# Side-chain edits in a minibinder against an ACT domain

The site on this ACT domain-containing protein, from Bacteria candidate phyla, poses two chemical problems at once. An exposed strand edge offers backbone hydrogen bonds to a partner strand, while the neighbouring helix presents a largely nonpolar face bordered by charged residues. A 66-residue minibinder has to fit both surfaces. Nothing here is measured in a laboratory: the structures are predicted, and every effect is judged by computation.

Target sequence: MKEFRLSLPHRPSELANVAEALARKGVNLKSVAGLSEGNKATIALVGHDVNALRQALQEARIRFEEVELLTVEMEDQPGQLADLAAKLSNAGVNLTSLYVLGKEGGKVQLGLTTDQVPKAKKALGQ

Starting binder sequence: SKEKLTLAEILKLAVEAAEEKGFFDPNGRIIWQFTFDDDGKTIFAKVTHFKKDGSTDVIVLKAEKN

The predicted pose of the binder on its target:
């Protein structure tokens, strides 16, 4: 799975332009996560169709980085996120980001990014 | 019946609401996220403004799962 990472100026027009472009092109978003602070915003987009999202951003002339997104499914129960964090920490994996991609049937799907993809995959048994 | 908005359209509306409420404050932070209800059938665009004084404001817009 891919995270499409955008770096934008911290202005409403910048993120609004992205959202409008995606809406106009009918992109099927799966998740959004982001932080706006100071003079910039970092926005993570995940689409159900990677190629469709890439093409929409390219056609709208929006700059982005594609980052490998690792996914983990777990029971939506107390302590599960902490157990995941401990597992990755014990394996020496430094996470760049961690966010929810969806919920279904008492399960939650998480997305995570890291500079240490092979190490993270090994720790997750992937 | 009523028109169904896409998640991208709801994100656009969330940005507009955040601008109207003054969330684009150079001294604060904004967190942008989709959140899910307990059964995962409803998706929300949640925008949180953390102000310098330690207070917070939240905008939540309901979105339909595709």
């Amino acid at each position: 799975m891919k995270e499409f990472r955008l770096s934008l100026p911290h202005r409403p027009s910048e993120l609004a332009n992205v959202a409008e472009a995606l809406a106009r092109k009918g992109v099927n978003l799966k998740s959004v996560a982001g932080l706006s602070e100071g003079n910039k915003a970092t926005i993570a987009l995940v689409g159900h169709d990677v190629n469709a999202l890439r093409q929409a951003l390219q056609e709208a002339r929006i700059r982005f980085e594609e980052v490998e997104l690792l996914t983990v499914e777990m029971e939506d129960q107390p302590g599960q996120l902490a157990d995941l964090a401990a597992k990755l920490s014990n394996a020496g994996v430094n996470l760049t980001s961690l966010y929810v991609l969806g919920k279904e049937g008492g399960k939650v799907q998480l997305g995570l990014t890291t500079d240490q993809v092979p190490k993270a995959k090994k720790a997750l048994g992937q | 019946s009523k028109e169904k908005l896409t998640l991208a359209e709801i994100l656009k509306l969330a940005v507009e609401a955040a601008e109207e409420k003054g969330f684009f404050d150079p001294n604060g932070r904004i967190i942008w996220q989709f959140t899910f209800d307990d059964d995962g059938k409803t998706i929300f665009a949640k925008v949180t403004h953390f102000k310098k004084d330690g207070s917070t404001d939240v905008i939540v817009l309901k979105a339909e799962k595709n």

In the starting model, the binder's first helix lies against the target helix, and its first strand pairs with target V32, G34 and S36. Each design is compared with the template, meaning the best binder up to that point. All edits are in the binder.

## 1. E19Y

E19Y, in the binder's first helix, is predicted to destabilize the complex. Glutamate and tyrosine both rest on target P12, so the aromatic ring finds no new partner. The contacts do not explain the decline, and the starting binder remains the template.

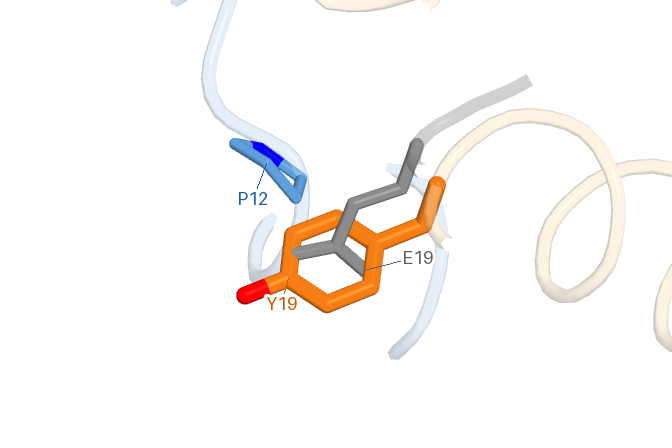
E19Y beside target P12, with the old side chain in gray, the new one in orange and target residues in blue. In every panel, a dashed line is a polar contact in that particular model; a bond that most other predictions lack is treated as absent in the text.

## 2. V15R

The helix edit V15R gives a far poorer predicted binder and is discarded. Valine sits against target P12, L15 and A16, whereas the arginine design cannot be placed reliably on the target. A long, charged side chain probably suits this close, nonpolar patch badly.

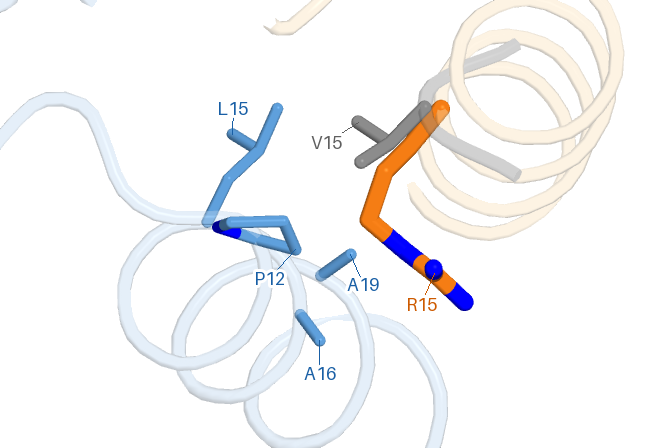
V15R with target P12, L15, A16 and A19.

## 3. F24Q and I30T

With F24Q in a loop and I30T in the first strand, the modelled interface deteriorates sharply. Binder F24 covers target H10, R11 and P12, but glutamine reaches only P12. Threonine keeps the backbone hydrogen bond to target S36 while giving up isoleucine's packing there, and binder W32 loses touch with target I43.

Both edits remove nonpolar surface, a plausible cause, although their effects cannot be separated here. Neither is kept.

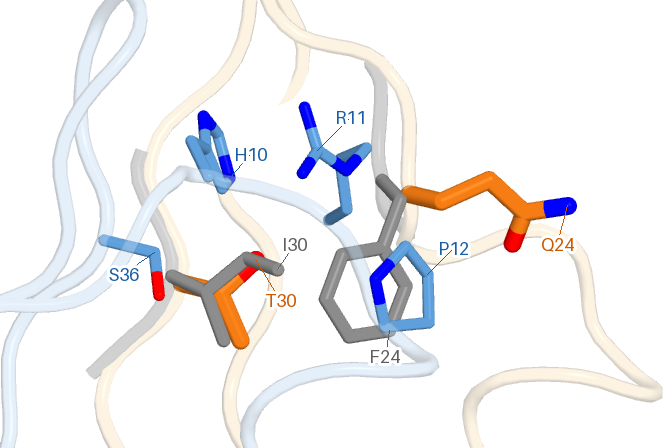
F24Q and I30T with target H10, R11, P12 and S36.

## 4. I30Q

Predicted affinity is lower with I30Q, so the template stands. Glutamine preserves both the packing and the backbone bond at target S36 and adds a hydrogen bond to target H10, but binder W32 again parts from target I43. The new bond may not repay the cost of taking a polar amide out of water.

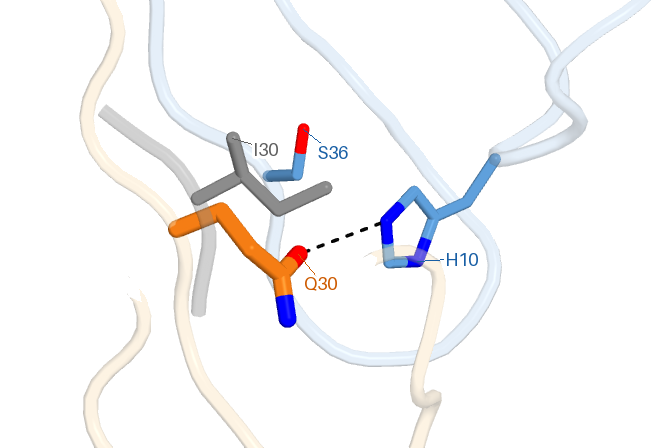
I30Q with target H10 and S36.

## 5. F34L

F34L, further along the binder strand, is predicted to stabilize the complex. Phenylalanine spreads over target L29, K30, S31 and V32. Leucine touches only V32 and retains the backbone hydrogen bond to it.

Elsewhere, binder L7 gains target V32, binder I31 gains target L35, and binder T35 forms a hydrogen bond to the backbone of target L101. In exchange, binder W32 loses target I43, and binder F36 loses target V100 and L101. The smaller side chain may let the binder settle more comfortably along the strand edge. This design becomes the template.

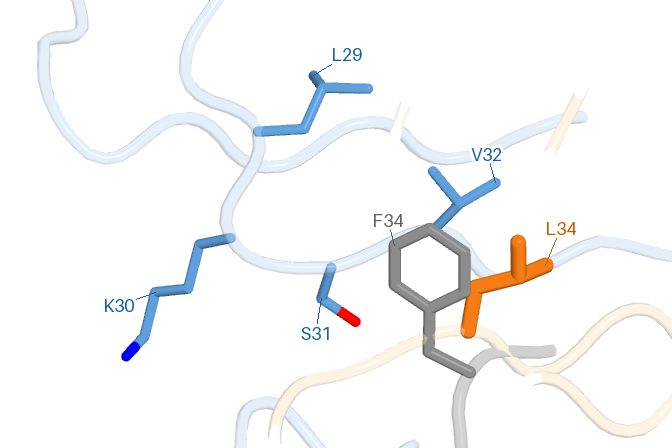
F34L with target L29, K30, S31 and V32.

## 6. I30F

I30F is expected to hurt badly and is not adopted. Isoleucine packs against target S36 and bonds to its backbone, but with phenylalanine no dependable arrangement of the complex emerges. The rigid ring may be too bulky for this end of the paired strands, though no contacts are available to confirm that.

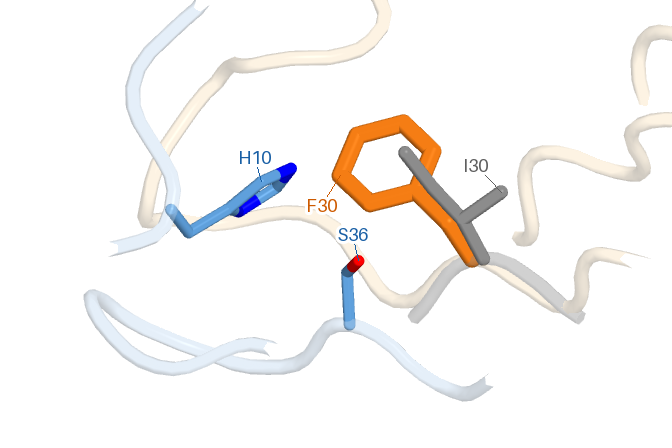
I30F with target H10 and S36.

## 7. L11W

The modelled interface improves with L11W in the binder helix. Leucine contacts target L15, A19 and V32. Tryptophan gives up L15, keeps the other two and extends to target V18, I43 and L45.

The large indole appears to fill a hydrophobic pocket between the target's helix and sheet that leucine only partly occupies. The gain comes despite the loss of a salt bridge between binder K12 and target E20. The template now carries F34L and L11W.

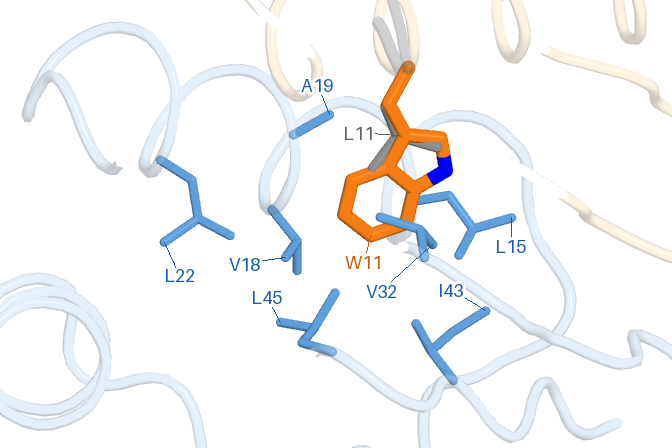
L11W with target L15, V18, A19, L22, V32, I43 and L45.

## 8. F24V

The loop edit F24V is predicted to destabilize the complex severely. In this template, phenylalanine touches target H10, R11, P12 and L15, of which valine retains only H10 and P12. Further away, binder L34 loses its packing and backbone bond with target V32, and binder T35 loses its bond to target L101.

Binder L7, W11 and K12 pick up target K30, L15 and E20, respectively, without rescuing the design. Because valine is also nonpolar, the size and flat face of the ring probably matter. F24 stays.

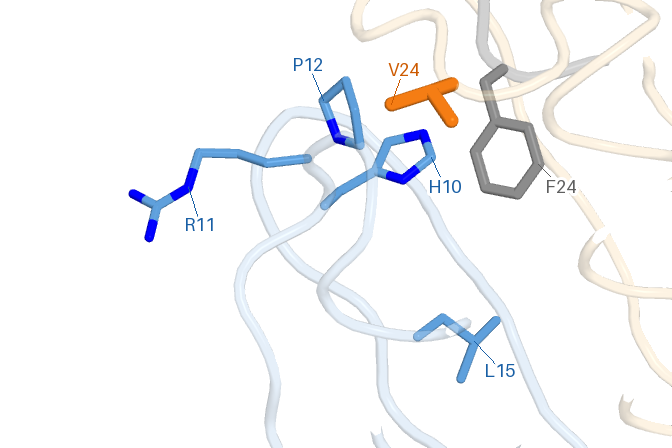
F24V with target H10, R11, P12 and L15.

## 9. I30H

Predicted affinity is much lower with I30H, which is dropped. Histidine keeps the backbone bond to target S36, adds hydrogen bonds to target H10 and S36, and leans on H10. However, isoleucine's packing on S36 disappears, as does the hydrogen bond from binder W32 to that serine. As with glutamine, added polar bonds seem a poor substitute for an aliphatic fit.

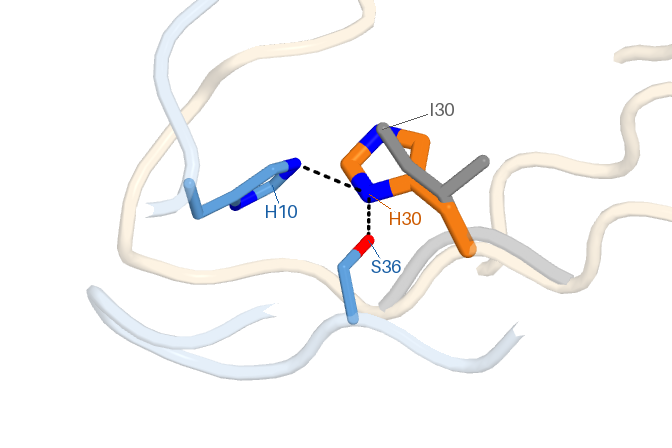
I30H with target H10 and S36.

## 10. D37E

D37E, in the loop after the binder's first strand, leaves predicted affinity essentially unchanged. Aspartate only grazes target K103. The longer glutamate lies against it, but no salt bridge appears despite the opposite charges. The template keeps D37.

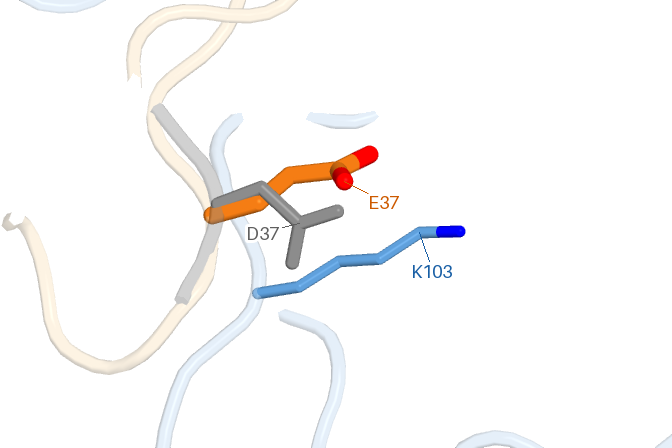
D37E beside target K103.

## 11. D37L

D37L is expected neither to help nor to hurt, and it is not carried forward. Leucine also makes fuller contact with target K103 than aspartate does, and the salt bridge between binder K12 and target E20 returns. Acidic and nonpolar side chains fare alike, suggesting that this peripheral position contributes little.

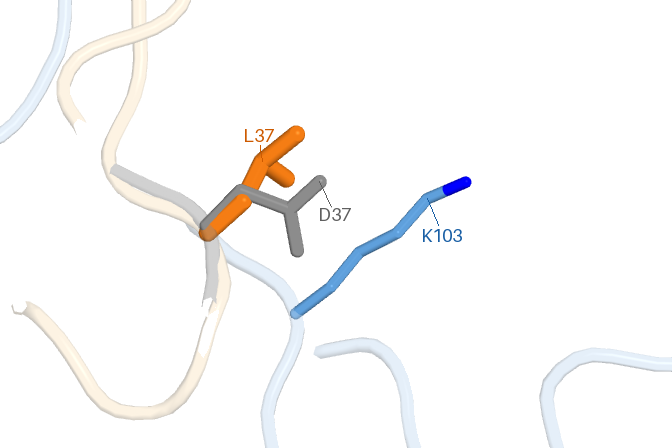
D37L beside target K103.

## 12. I31L

The modelled interface holds steady with the strand edit I31L. Isoleucine rests on target L35, while leucine merely brushes target G34. That packing therefore seems dispensable, but the edit offers no advantage and I31 remains.

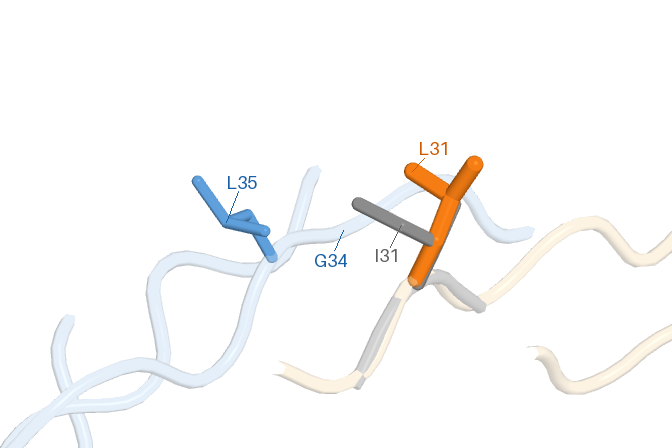
I31L with target G34 and L35.

## 13. K12L and V15I

Together, the helix edits K12L and V15I give a better predicted binder. Lysine touches only target E20, whereas leucine lies across target A16, A19 and E20. Isoleucine keeps valine's partners, target P12, L15 and A16, with one additional carbon.

Both edits plausibly extend the nonpolar cover over the target helix, where small alanines permit a close approach. Neither is tested alone, so the credit belongs to the pair. Both enter the template.

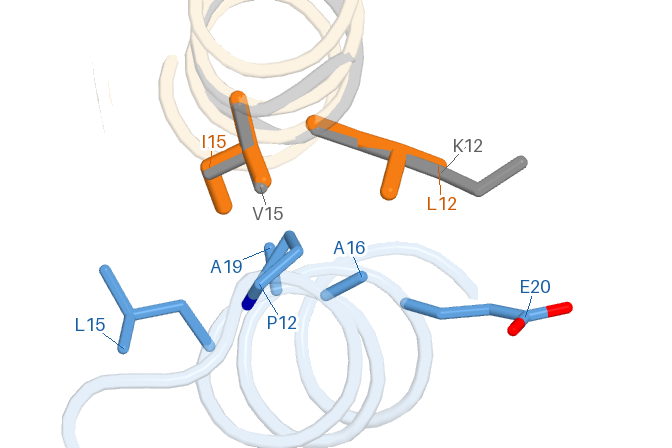
K12L and V15I with target P12, L15, A16, A19 and E20.

## 14. I30L

I30L makes a comparable predicted binder, and the template is unchanged. Leucine maintains the backbone bond to target S36 but shifts its packing from S36 to target H10, while binder F36 loses a backbone bond to target K103. Set beside the polar and aromatic replacements, this tolerance suggests that the position suits a medium-sized aliphatic side chain.

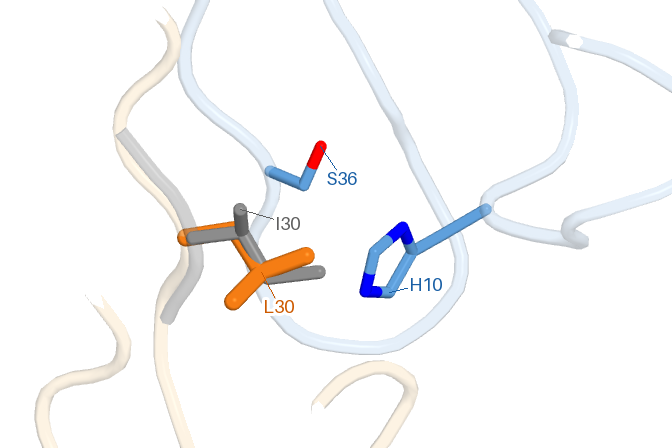
I30L with target H10 and S36.

## 15. E19Y

On the current template, E19Y has no clear effect on predicted affinity and is not kept. Target P12 is again the sole partner of either side chain. The penalty seen in design 1 does not recur, so the effect may depend on the surrounding sequence, but tyrosine helps in neither setting.

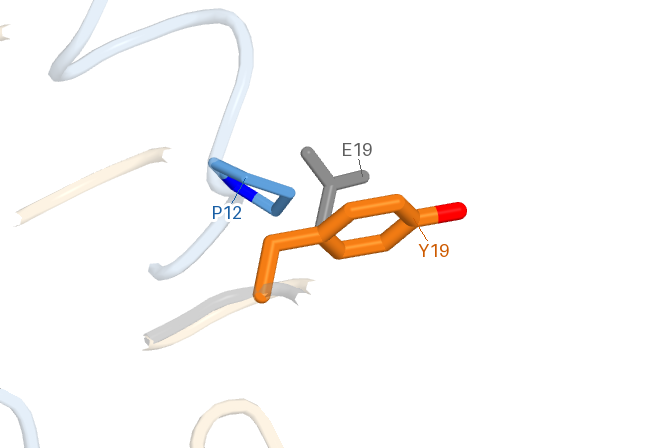
E19Y beside target P12.

## 16. R29K

The predicted stability of the complex is about the same with R29K, in the binder's first strand. Arginine lies against target L35 and E37. Lysine leaves L35 but stays on E37 and forms a salt bridge with it. The two changes may offset each other, or an ion pair at this edge may be worth little. R29 is retained.

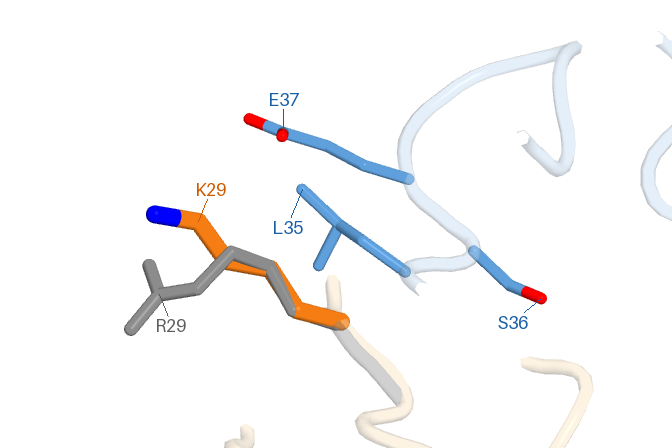
R29K with target L35, S36 and E37.

## 17. T35S

The strand edit T35S is expected to make little difference and is not adopted. Threonine hydrogen-bonds to the backbone of target L101 and G102 and packs against G102. Serine makes only glancing contact with target K30, S31, V100, L101 and G102. Threonine's bonds thus appear to be nonessential.

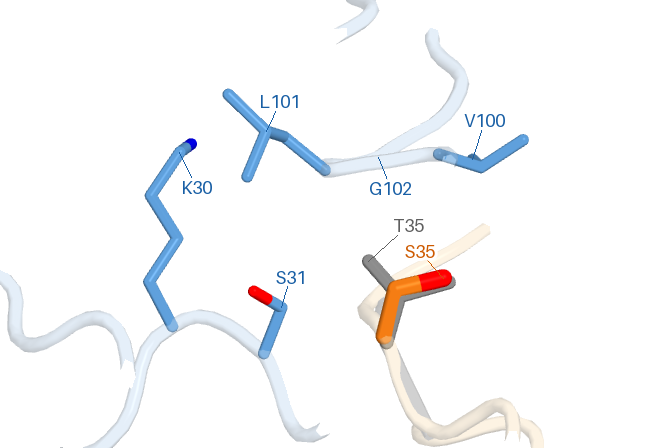
T35S with target K30, S31, V100, L101 and G102.

## The final binder and what the target favors

The best binder is design 13, which carries L11W, K12L, V15I and F34L. It is a far better predicted binder than the starting sequence, and its interface is modelled with confidence.

Final binder sequence: SKEKLTLAEIWLLAIEAAEEKGFFDPNGRIIWQLTFDDDGKTIFAKVTHFKKDGSTDVIVLKAEKN

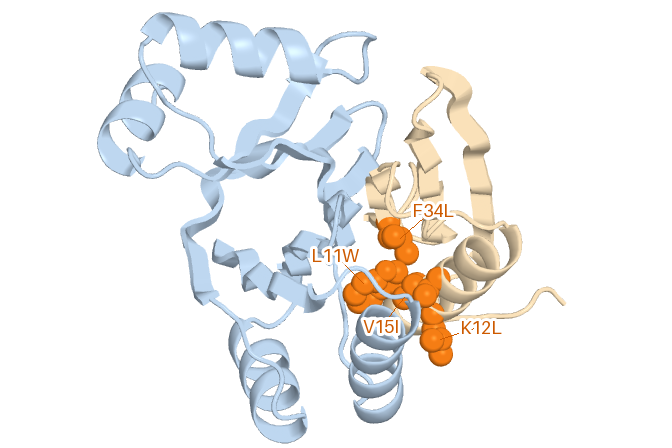
The final complex, with the target in pale blue, the binder in pale orange and the side chains that differ from the start as orange spheres.

The predictions favor a binder that pairs with the target's strand edge and covers the adjoining helix with well-fitted nonpolar side chains. Binder positions 30, 32 and 34 supply the backbone bonds to target S36, G34 and V32. Position 30 prefers isoleucine or leucine, and position 34 does better with leucine than with phenylalanine. Binder W32, L7, A8 and F36 also sit in the interface, but their preferences are untested.

On the binder helix, the models favor tryptophan at 11, reaching toward target V18, I43 and L45, and the aliphatic pair L12 and I15 over target A16 and its neighbours. In the loop, they favor phenylalanine at 24, across target H10, R11 and P12. The replacements tried at binder positions 19, 29, 31, 35 and 37 bring no predicted gain.

The edits to avoid, by these predictions, are arginine at 15, a smaller side chain at 24, and polar or aromatic residues at 30. Added hydrogen bonds and salt bridges are a weak guide at this site, where predicted affinity appears to depend more on matching each nonpolar side chain to the space available.